Nanobody design against a bacterial CENP-V/GFA domain protein

This site on a bacterial CENP-V/GFA domain-containing protein posed a mixed chemical problem. A binder had to cover nonpolar side chains on a set of strands while also meeting loops rich in proline, glycine and glutamate, whose polar groups are costly to bury without partners. No experiments informed this work: all structures and binding effects were computational predictions.

Target sequence: MTLKGSCACGEVSYQITDPLKLVGNCHCSICRKTHGAAYVTWGIIAPGQFRWVTGEDAVVHRESSPGRTRCFCGKCGSPLASAHEGKVGEIVVGTLDDHPGSGPGEHIFVASKAPWHEITDNLPQHPEWPPGFTP

Starting nanobody: EVQLVESGGGLVQPGGSLRLSCAASGFTFRGYHMSWVRQAPGKGLEWVSYISYDGGTTNYADSVKGRFTISRDNSKNTLYLQMNSLRAEDTASYYCARLWGWGVYVDVWGQGTLVTVSS

Folding the sequences together gives this model.
């Protein structure tokens, strides 16, 4: 299974092998501001699932916290992904051209939710990071 | 290169305490969520505790709540597990685990440290 994604102008494209590990909505203030949105829907992946297909030279990397960078198209500004120490671990689901197979399963950083936005679904809500899953 | 090395295990009587340490090297420790996971002899893996990269969120398995405390010192690249009121059922190898993404995937395991709770 391969999922394909791209920026708004088409300059940058990427692909993901295998299904996403998790889909979730992040309400933190950095996500809201960098995307101009009430929240961002992220797809979580394991290391090695991701590769840039076209336009990698146009991708801009901006450090948002120690060891974490946001990747966006330098031509159109579309936010595409987030990386840990150079390895993409999250993609912006809104940039997928294929259906991810599932929608969001949870909300995180609800303590930072925009005060003008109301969550109307019944998904789990976490004030900050989720409680964590292990083997 | 990337390493997690646990220490502090040993033999302890029921009701006793131990403090486990996990020394991290080869990566930016303060950027990663971490967990402790244990494996009792002949059993599967059991998640014990989780801490977010900045220490702001912690979570515990019901079996250890109130007795164990996870913490981290990002200036020393070290993860800790304080274990109090130990019971025979806490006997296990304890593993330090580096988590990927939002904490949904273990990408690096330590080699483990054995804790034996026995009279």
């Amino acid at each position: 299974m391969t999922l394909k994604g791209s920026c708004a102008c088409g300059e940058v494209s990427y692909q993901i092998t295998d299904p996403l590990k998790l889909v979730g909505n992040c309400h933190c203030s950095i996500c809201r501001k960098t995307h101009g949105a009430a929240y961002v829907t992220w797809g979580i992946i394991a290391p090695g699932q991701f590769r840039w297909v076209t336009g990698e030279d146009a991708v801009v990397h901006r450090e948002s916290s120690p060891g974490r960078t946001r990747c966006f198209c330098g031509k159109c500004g579309s936010p595409l992904a987030s990386a840990h120490e150079g390895k993409v671990g999250e993609i912006v689901v809104g940039t997928l051209d294929d259906h991810p197979g599932s929608g969001p399963g949870e909300h995180i950083f609800v303590a930072s939710k925009a005060p003008w936005h109301e969550i109307t679904d019944n998904l789990p809500q976490h004030p900050e990071w989720p409680p964590g899953f292990t083997p | 290169e990337v390493q997690l090395v646990e220490s502090g295990g040993g033999l302890v009587q029921p009701g006793g305490s131990l403090r486990l340490s996990c020394a991290a090297s080869g990566f930016t420790f303060r950027g990663y969520h971490m967990s402790w996971v244990r494996q009792a002899p002949g059993k599967g893996l059991e998640w014990v505790s989780y801490i977010s990269y900045d220490g702001g969120t912690t979570n515990y398995a019901d079996s250890v709540k109130g007795r164990f405390t996870i913490s981290r010192d990002n200036s020393k690249n070290t993860l800790y597990l304080q274990m109090n009121s130990l019971r025979a059922e806490d006997t296990a190898s304890y593993y330090c685990a580096r988590l990927w993404g939002w904490g949904v995937y273990v990408d690096v395991w330590g080699q483990g440290t054995l804790v034996t709770v026995s009279s």

Numbering ran sequentially along each chain, without an antibody numbering scheme. Each step applied one or more edits to the reference, the best design up to that point, and was compared with it.

Step 1 combined Y53R in CDR2 with G101V in CDR3. Y53 had rested on target W129, while G101 only grazed target I44 and E90. Predicted binding was essentially unchanged, and the reference stayed. R53 added a hydrogen bond to target S65, and V101 packed against target I44, H84, G89 and E90. However, CDR1 lost hydrogen bonds to target E85 and R68, which may have offset those additions.

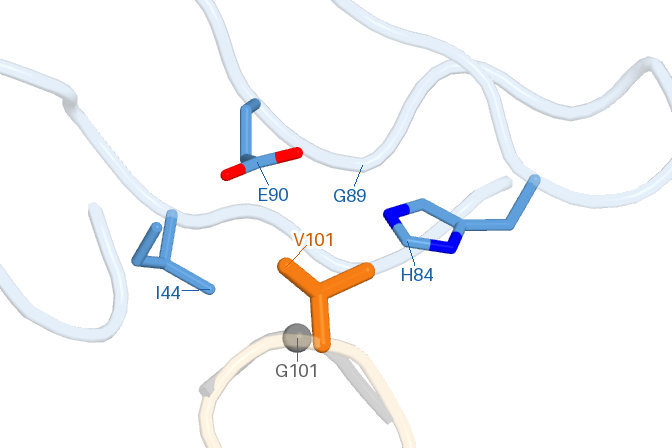
G101V beside target I44, H84, G89 and E90, with the old side chain gray, the new one orange and target residues blue. The close-ups each come from a single predicted structure, whose polar contacts are dashed; the discussion ignores those that don't recur across predictions.

Step 2 tried Y105L in CDR3, where the tyrosine lay against target A46 and P47. The variant matched the reference in silico and was not kept. Leucine held on to target A46 and traded P47 for K21, suggesting that an aromatic ring was not essential here.

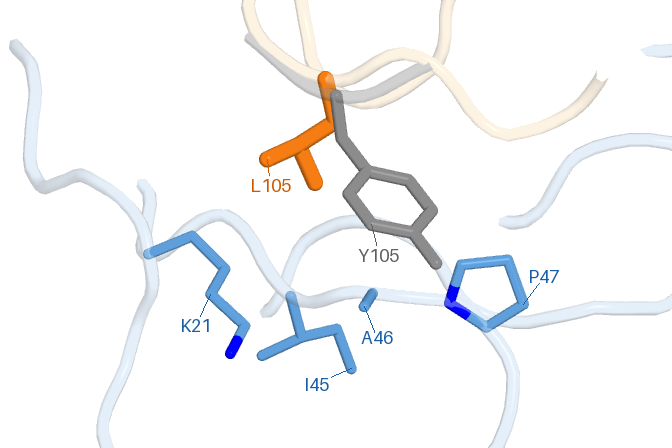
Y105L with target K21, I45, A46 and P47.

Step 3 brought together T28I and G31A in CDR1 with G101A. T28 had hydrogen-bonded to target E85 through both side chain and backbone, G31 had a backbone bond to target R68, and G101 made only glancing contact. The result was a predicted gain, and this design became the reference. Both backbone bonds survived, while I28 packed on target P66 and E85, A31 on target G67, and A101 on target G89 and E90. Modest additions of nonpolar surface probably improved the fit, though no single edit could be credited.

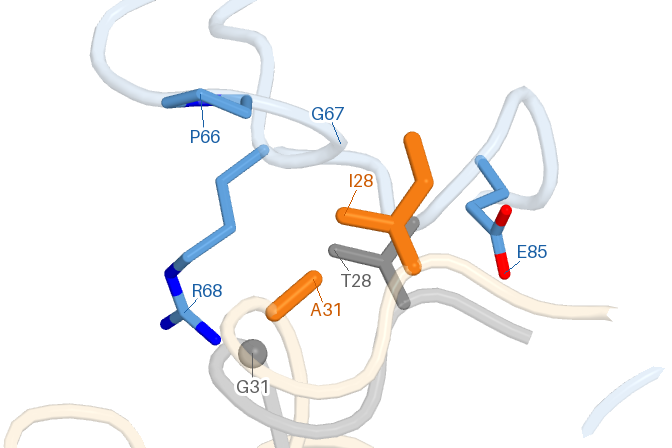
G31A and T28I with target P66, G67, R68 and E85.

Step 4 made the CDR3 edit W102L. The tryptophan had been surrounded by target L22, G24, W42, I44, E90, I108 and W129. A large predicted loss followed, and the edit was dropped. Leucine no longer reached target L22, G24 or I108, and the binder's S52 and Y53 came off target W129. This mostly nonpolar pocket apparently needed the breadth of an indole ring.

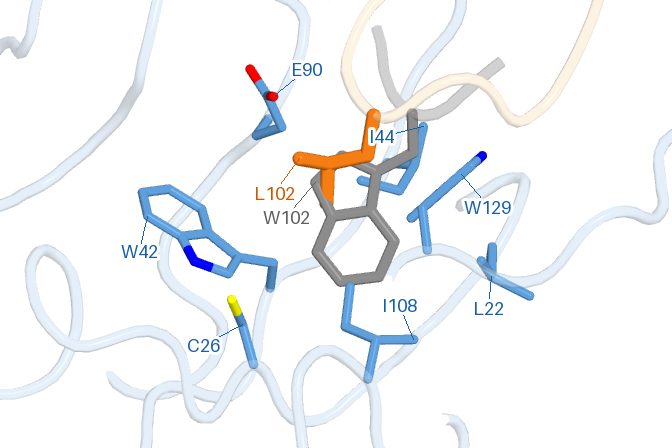
W102L among target L22, C26, W42, I44, E90, I108 and W129.

Step 5 tested V106Q at a CDR3 position with no stable target contact. The prediction hardly moved, so valine stayed. The longer glutamine reached target F133, but that contact seemed to be worth little.

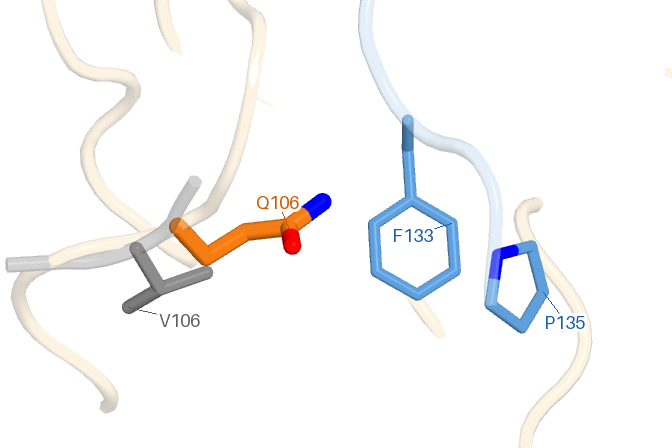
V106Q near target F133 and P135.

Step 6 changed the same noncontacting valine through V106T. The variant was level with the reference in silico and was set aside. Threonine made no lasting contact either, and together the two steps suggested a peripheral position that tolerated polar groups.

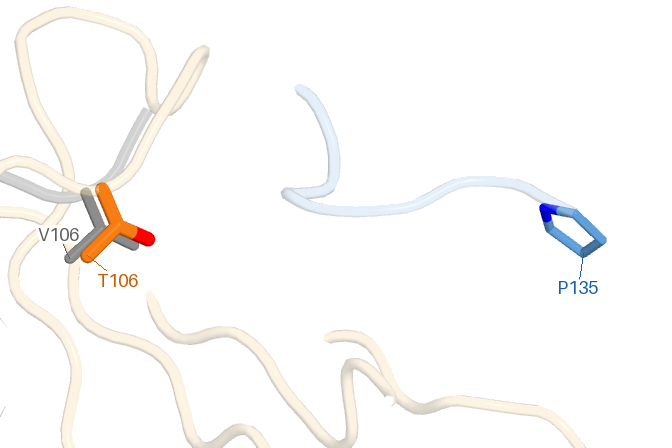
V106T near target P135.

Step 7 paired D54N in CDR2 with Y105L. D54 had no persistent target contact, and Y105 still lay on target A46 and P47. The pair outperformed the reference in silico and replaced it. N54 remained out of contact and L105 touched only target A46, so the contacts did not explain the gain. Removing a negative charge may have helped near a site carrying several glutamates. Y105L had been neutral in an earlier background, but D54N was never tested alone.

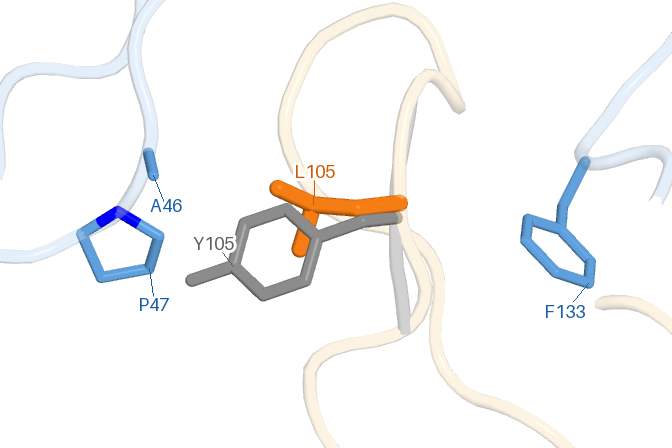
Y105L with target A46, P47 and F133.

Step 8 introduced G103D in CDR3, where glycine formed a backbone-to-backbone hydrogen bond with target F133. It underperformed badly in silico and was discarded. Aspartate packed on target P130 and G132 and bonded to the G132 backbone, but the F133 bond was gone. A side chain here probably disturbed the close approach of the two backbones, and burying a charge may have added to the cost.

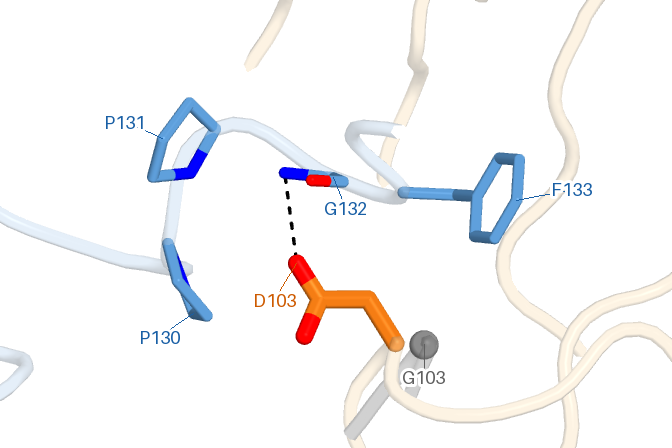
G103D against target P130, P131, G132 and F133.

Step 9 combined S52D in CDR2 with G103Q. S52 had touched target W129, and G103 had its backbone bond to target F133. The predicted loss was large, leaving the reference in place. D52 lost steady contact, and Q103 bonded to the backbone of target P130 instead of F133. This fitted a preference for glycine at 103, although S52D could also have contributed.

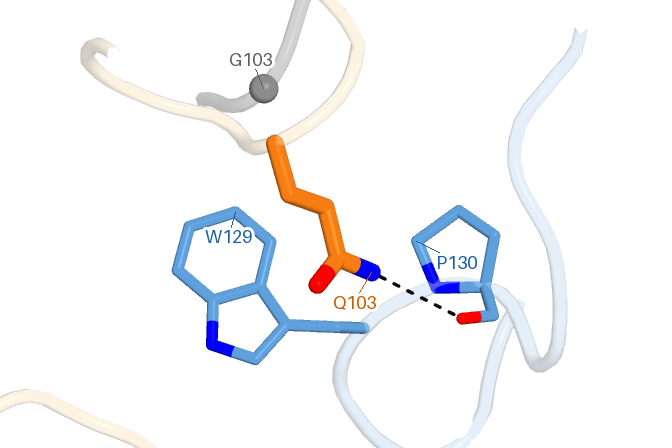
G103Q with target W129 and P130.

Step 10 joined I28P to V104A in CDR3. I28 had packed on target P66 and E85, with a backbone bond to E85, and V104 had covered target L22 and I44. The variant fell far below the reference in silico and was not retained. Proline, which has no backbone NH, lost the bond, and the binder's R30 and A31 lost their hold on target P66, G67 and R68. A104 no longer reached its nonpolar partners. Either change could have been costly.

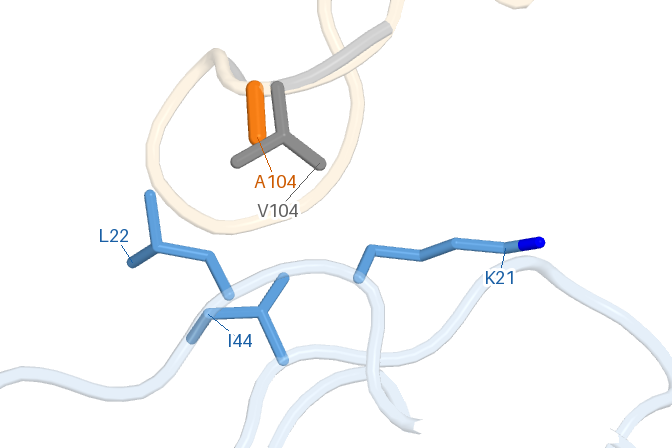
V104A with target K21, L22 and I44.

Step 11 made the edits Y32Q, Y53E and L99I, one in each CDR. Y32 had packed against and hydrogen-bonded to target E85, Y53 had lain on target R68 and W129, and L99 had brushed target F133. The combination gave a large predicted loss and was dropped. It could not be placed reliably on the target, so no new contacts could be read. Removing both aromatic rings was a plausible but unproven cause.

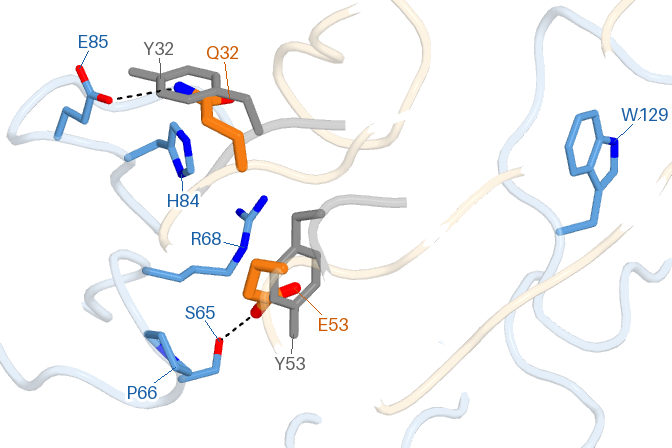
Y53E and Y32Q with target S65, P66, R68, H84, E85 and W129.

Step 12 altered CDR1 through R30I, A31N and Y32E. R30 had touched target P66, A31 had met target G67 and R68, and Y32 had engaged target E85. In silico the variant underperformed by a wide margin, and the reference stood. I30 lost contact, N31 bonded to target P66 and H84, and E32 also bonded to H84. But E32 sat close to the like charge of target E85, and the binder's I28 lost its backbone bond there. Repulsion was one likely contributor.

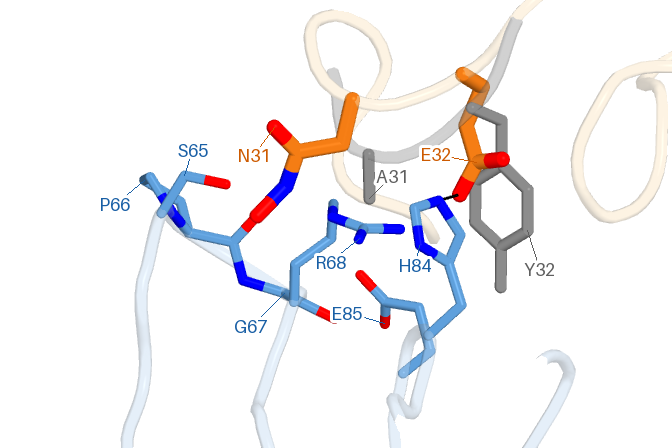
A31N and Y32E with target S65, P66, G67, R68, H84 and E85.

Step 13 tried I28F, replacing the isoleucine that lay on target P66 and E85. This brought a predicted loss, and isoleucine stayed. Phenylalanine kept those contacts and the backbone bond and also reached target G67, while the binder's framework W47 lost target T134. The local contacts offered no clear explanation, though the ring may have fitted less comfortably.

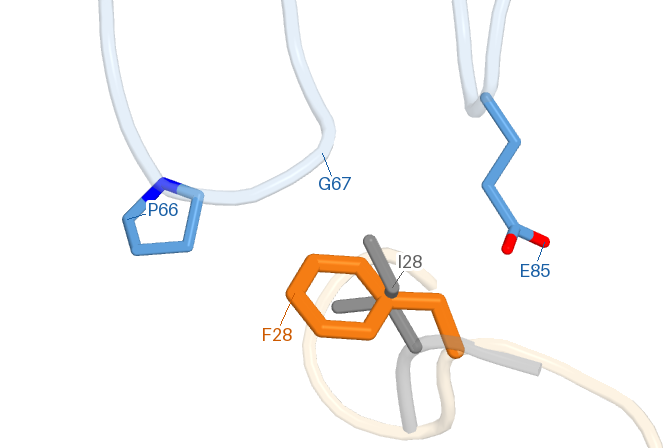
I28F with target P66, G67 and E85.

Step 14 was the reversion A31G. Alanine had packed on target G67 and made a backbone bond to target R68. The variant came out about even in silico and was not adopted. Glycine only skimmed target P66, but elsewhere the binder's W47 and L99 gained contacts with target F133. The methyl group thus seemed dispensable in this background.

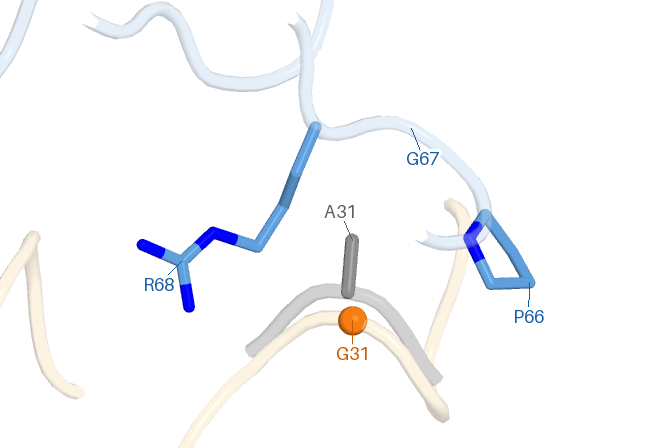
A31G with target P66, G67 and R68.

Step 15 made the CDR2 edit Y50Q, where tyrosine had packed on target W129 and G132. It produced a predicted gain and became the reference. Glutamine hydrogen-bonded to the backbones of target P130 and G132 and packed on P131. Its amide probably suited the exposed backbone of this proline-rich loop better than the bulky ring had.

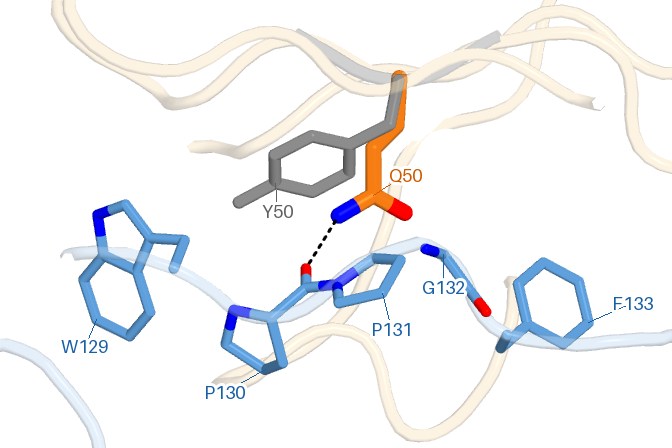
Y50Q with target W129, P130, P131, G132 and F133.

Step 16 combined I28P, A101G and G103S. I28 had lain along target P66, G67 and E85, with its backbone bond to E85, and A101 had touched target G89. In this reference, G103 only grazed target F133. The outcome was a large predicted loss, and none of the edits was kept. P28 retained only packing on target E85, while G101 and S103 made marginal contacts. The result echoed earlier losses involving proline at 28 or a side chain at 103, without separating them.

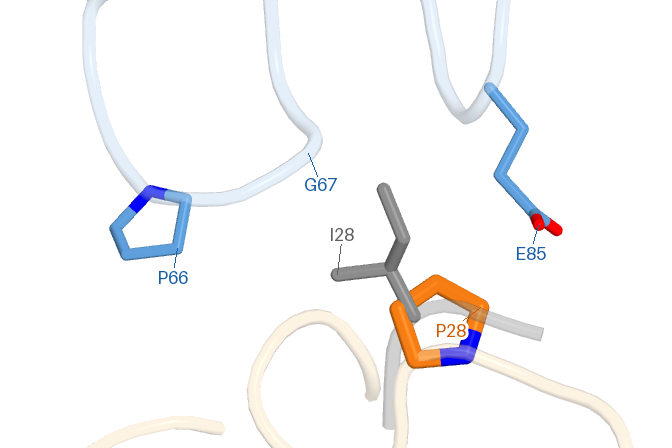
I28P with target P66, G67 and E85.

Step 17 tested Y32I alone, at the tyrosine that packed against and bonded to target E85. The variant underperformed severely in silico and was dropped. Isoleucine made no stable contact, the binder's I28 left target P66, and its A31 and Y53 lost target R68. Tyrosine's reach and hydroxyl group probably both secured E85 and held the neighboring residues in place.

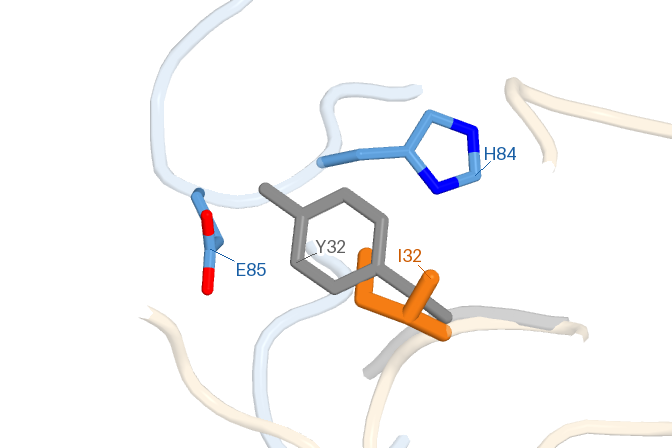
Y32I with target H84 and E85.

Step 18 paired N59L in CDR2 with W100S in CDR3. N59 had touched target P131. W100 had bonded to the backbone of target I45 and packed among target A46, P47, H84, K87 and G89. A large predicted loss left the reference unchanged. No dependable bound arrangement emerged. Losing the tryptophan's broad contact was the likelier cause, but the edits were not tested separately.

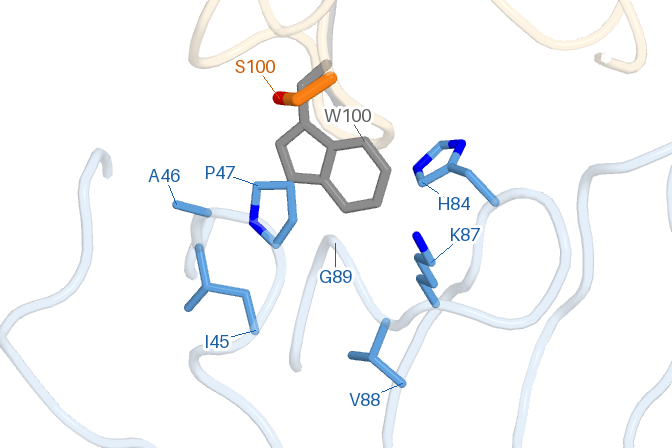
W100S laid onto the reference's pose, with target I45, A46, P47, H84, K87, V88 and G89.

The best design came from step 15 and carried T28I, G31A, Y50Q, D54N, G101A and Y105L. It far outperformed the starting nanobody in silico, and its interface was predicted with confidence.

Final nanobody: EVQLVESGGGLVQPGGSLRLSCAASGFIFRAYHMSWVRQAPGKGLEWVSQISYNGGTTNYADSVKGRFTISRDNSKNTLYLQMNSLRAEDTASYYCARLWAWGVLVDVWGQGTLVTVSS

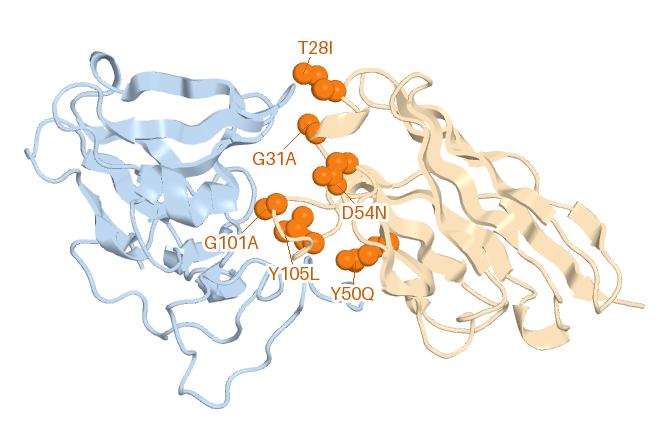
The whole final complex, with the target pale blue, the binder pale orange and side chains that differ from the start as orange spheres.

Overall, the predictions favored a binder anchored by large aromatic residues. W102 filled the nonpolar target pocket around L22, W42, I44 and I108, and Y32 supplied a ring and hydroxyl for target E85. W100 appeared to be another anchor beside target I45 to P47, although it was never edited alone. Around these, the favored binder had glutamine at 50 for the backbone of target P130 and G132, glycine at 103 beside target F133, and isoleucine at 28 with its backbone NH available to target E85. Alanine at 101, valine at 104 and neutral asparagine at 54 had support only from combined edits. Binder positions 31, 105 and 106 tolerated some variation.

The predictions argued against shrinking the aromatic anchors, adding a side chain at 103 or placing phenylalanine at 28. Less directly, they also disfavored proline at 28 and a negative charge next to target E85. New contacts did not make up for disturbing those that held the loops in place.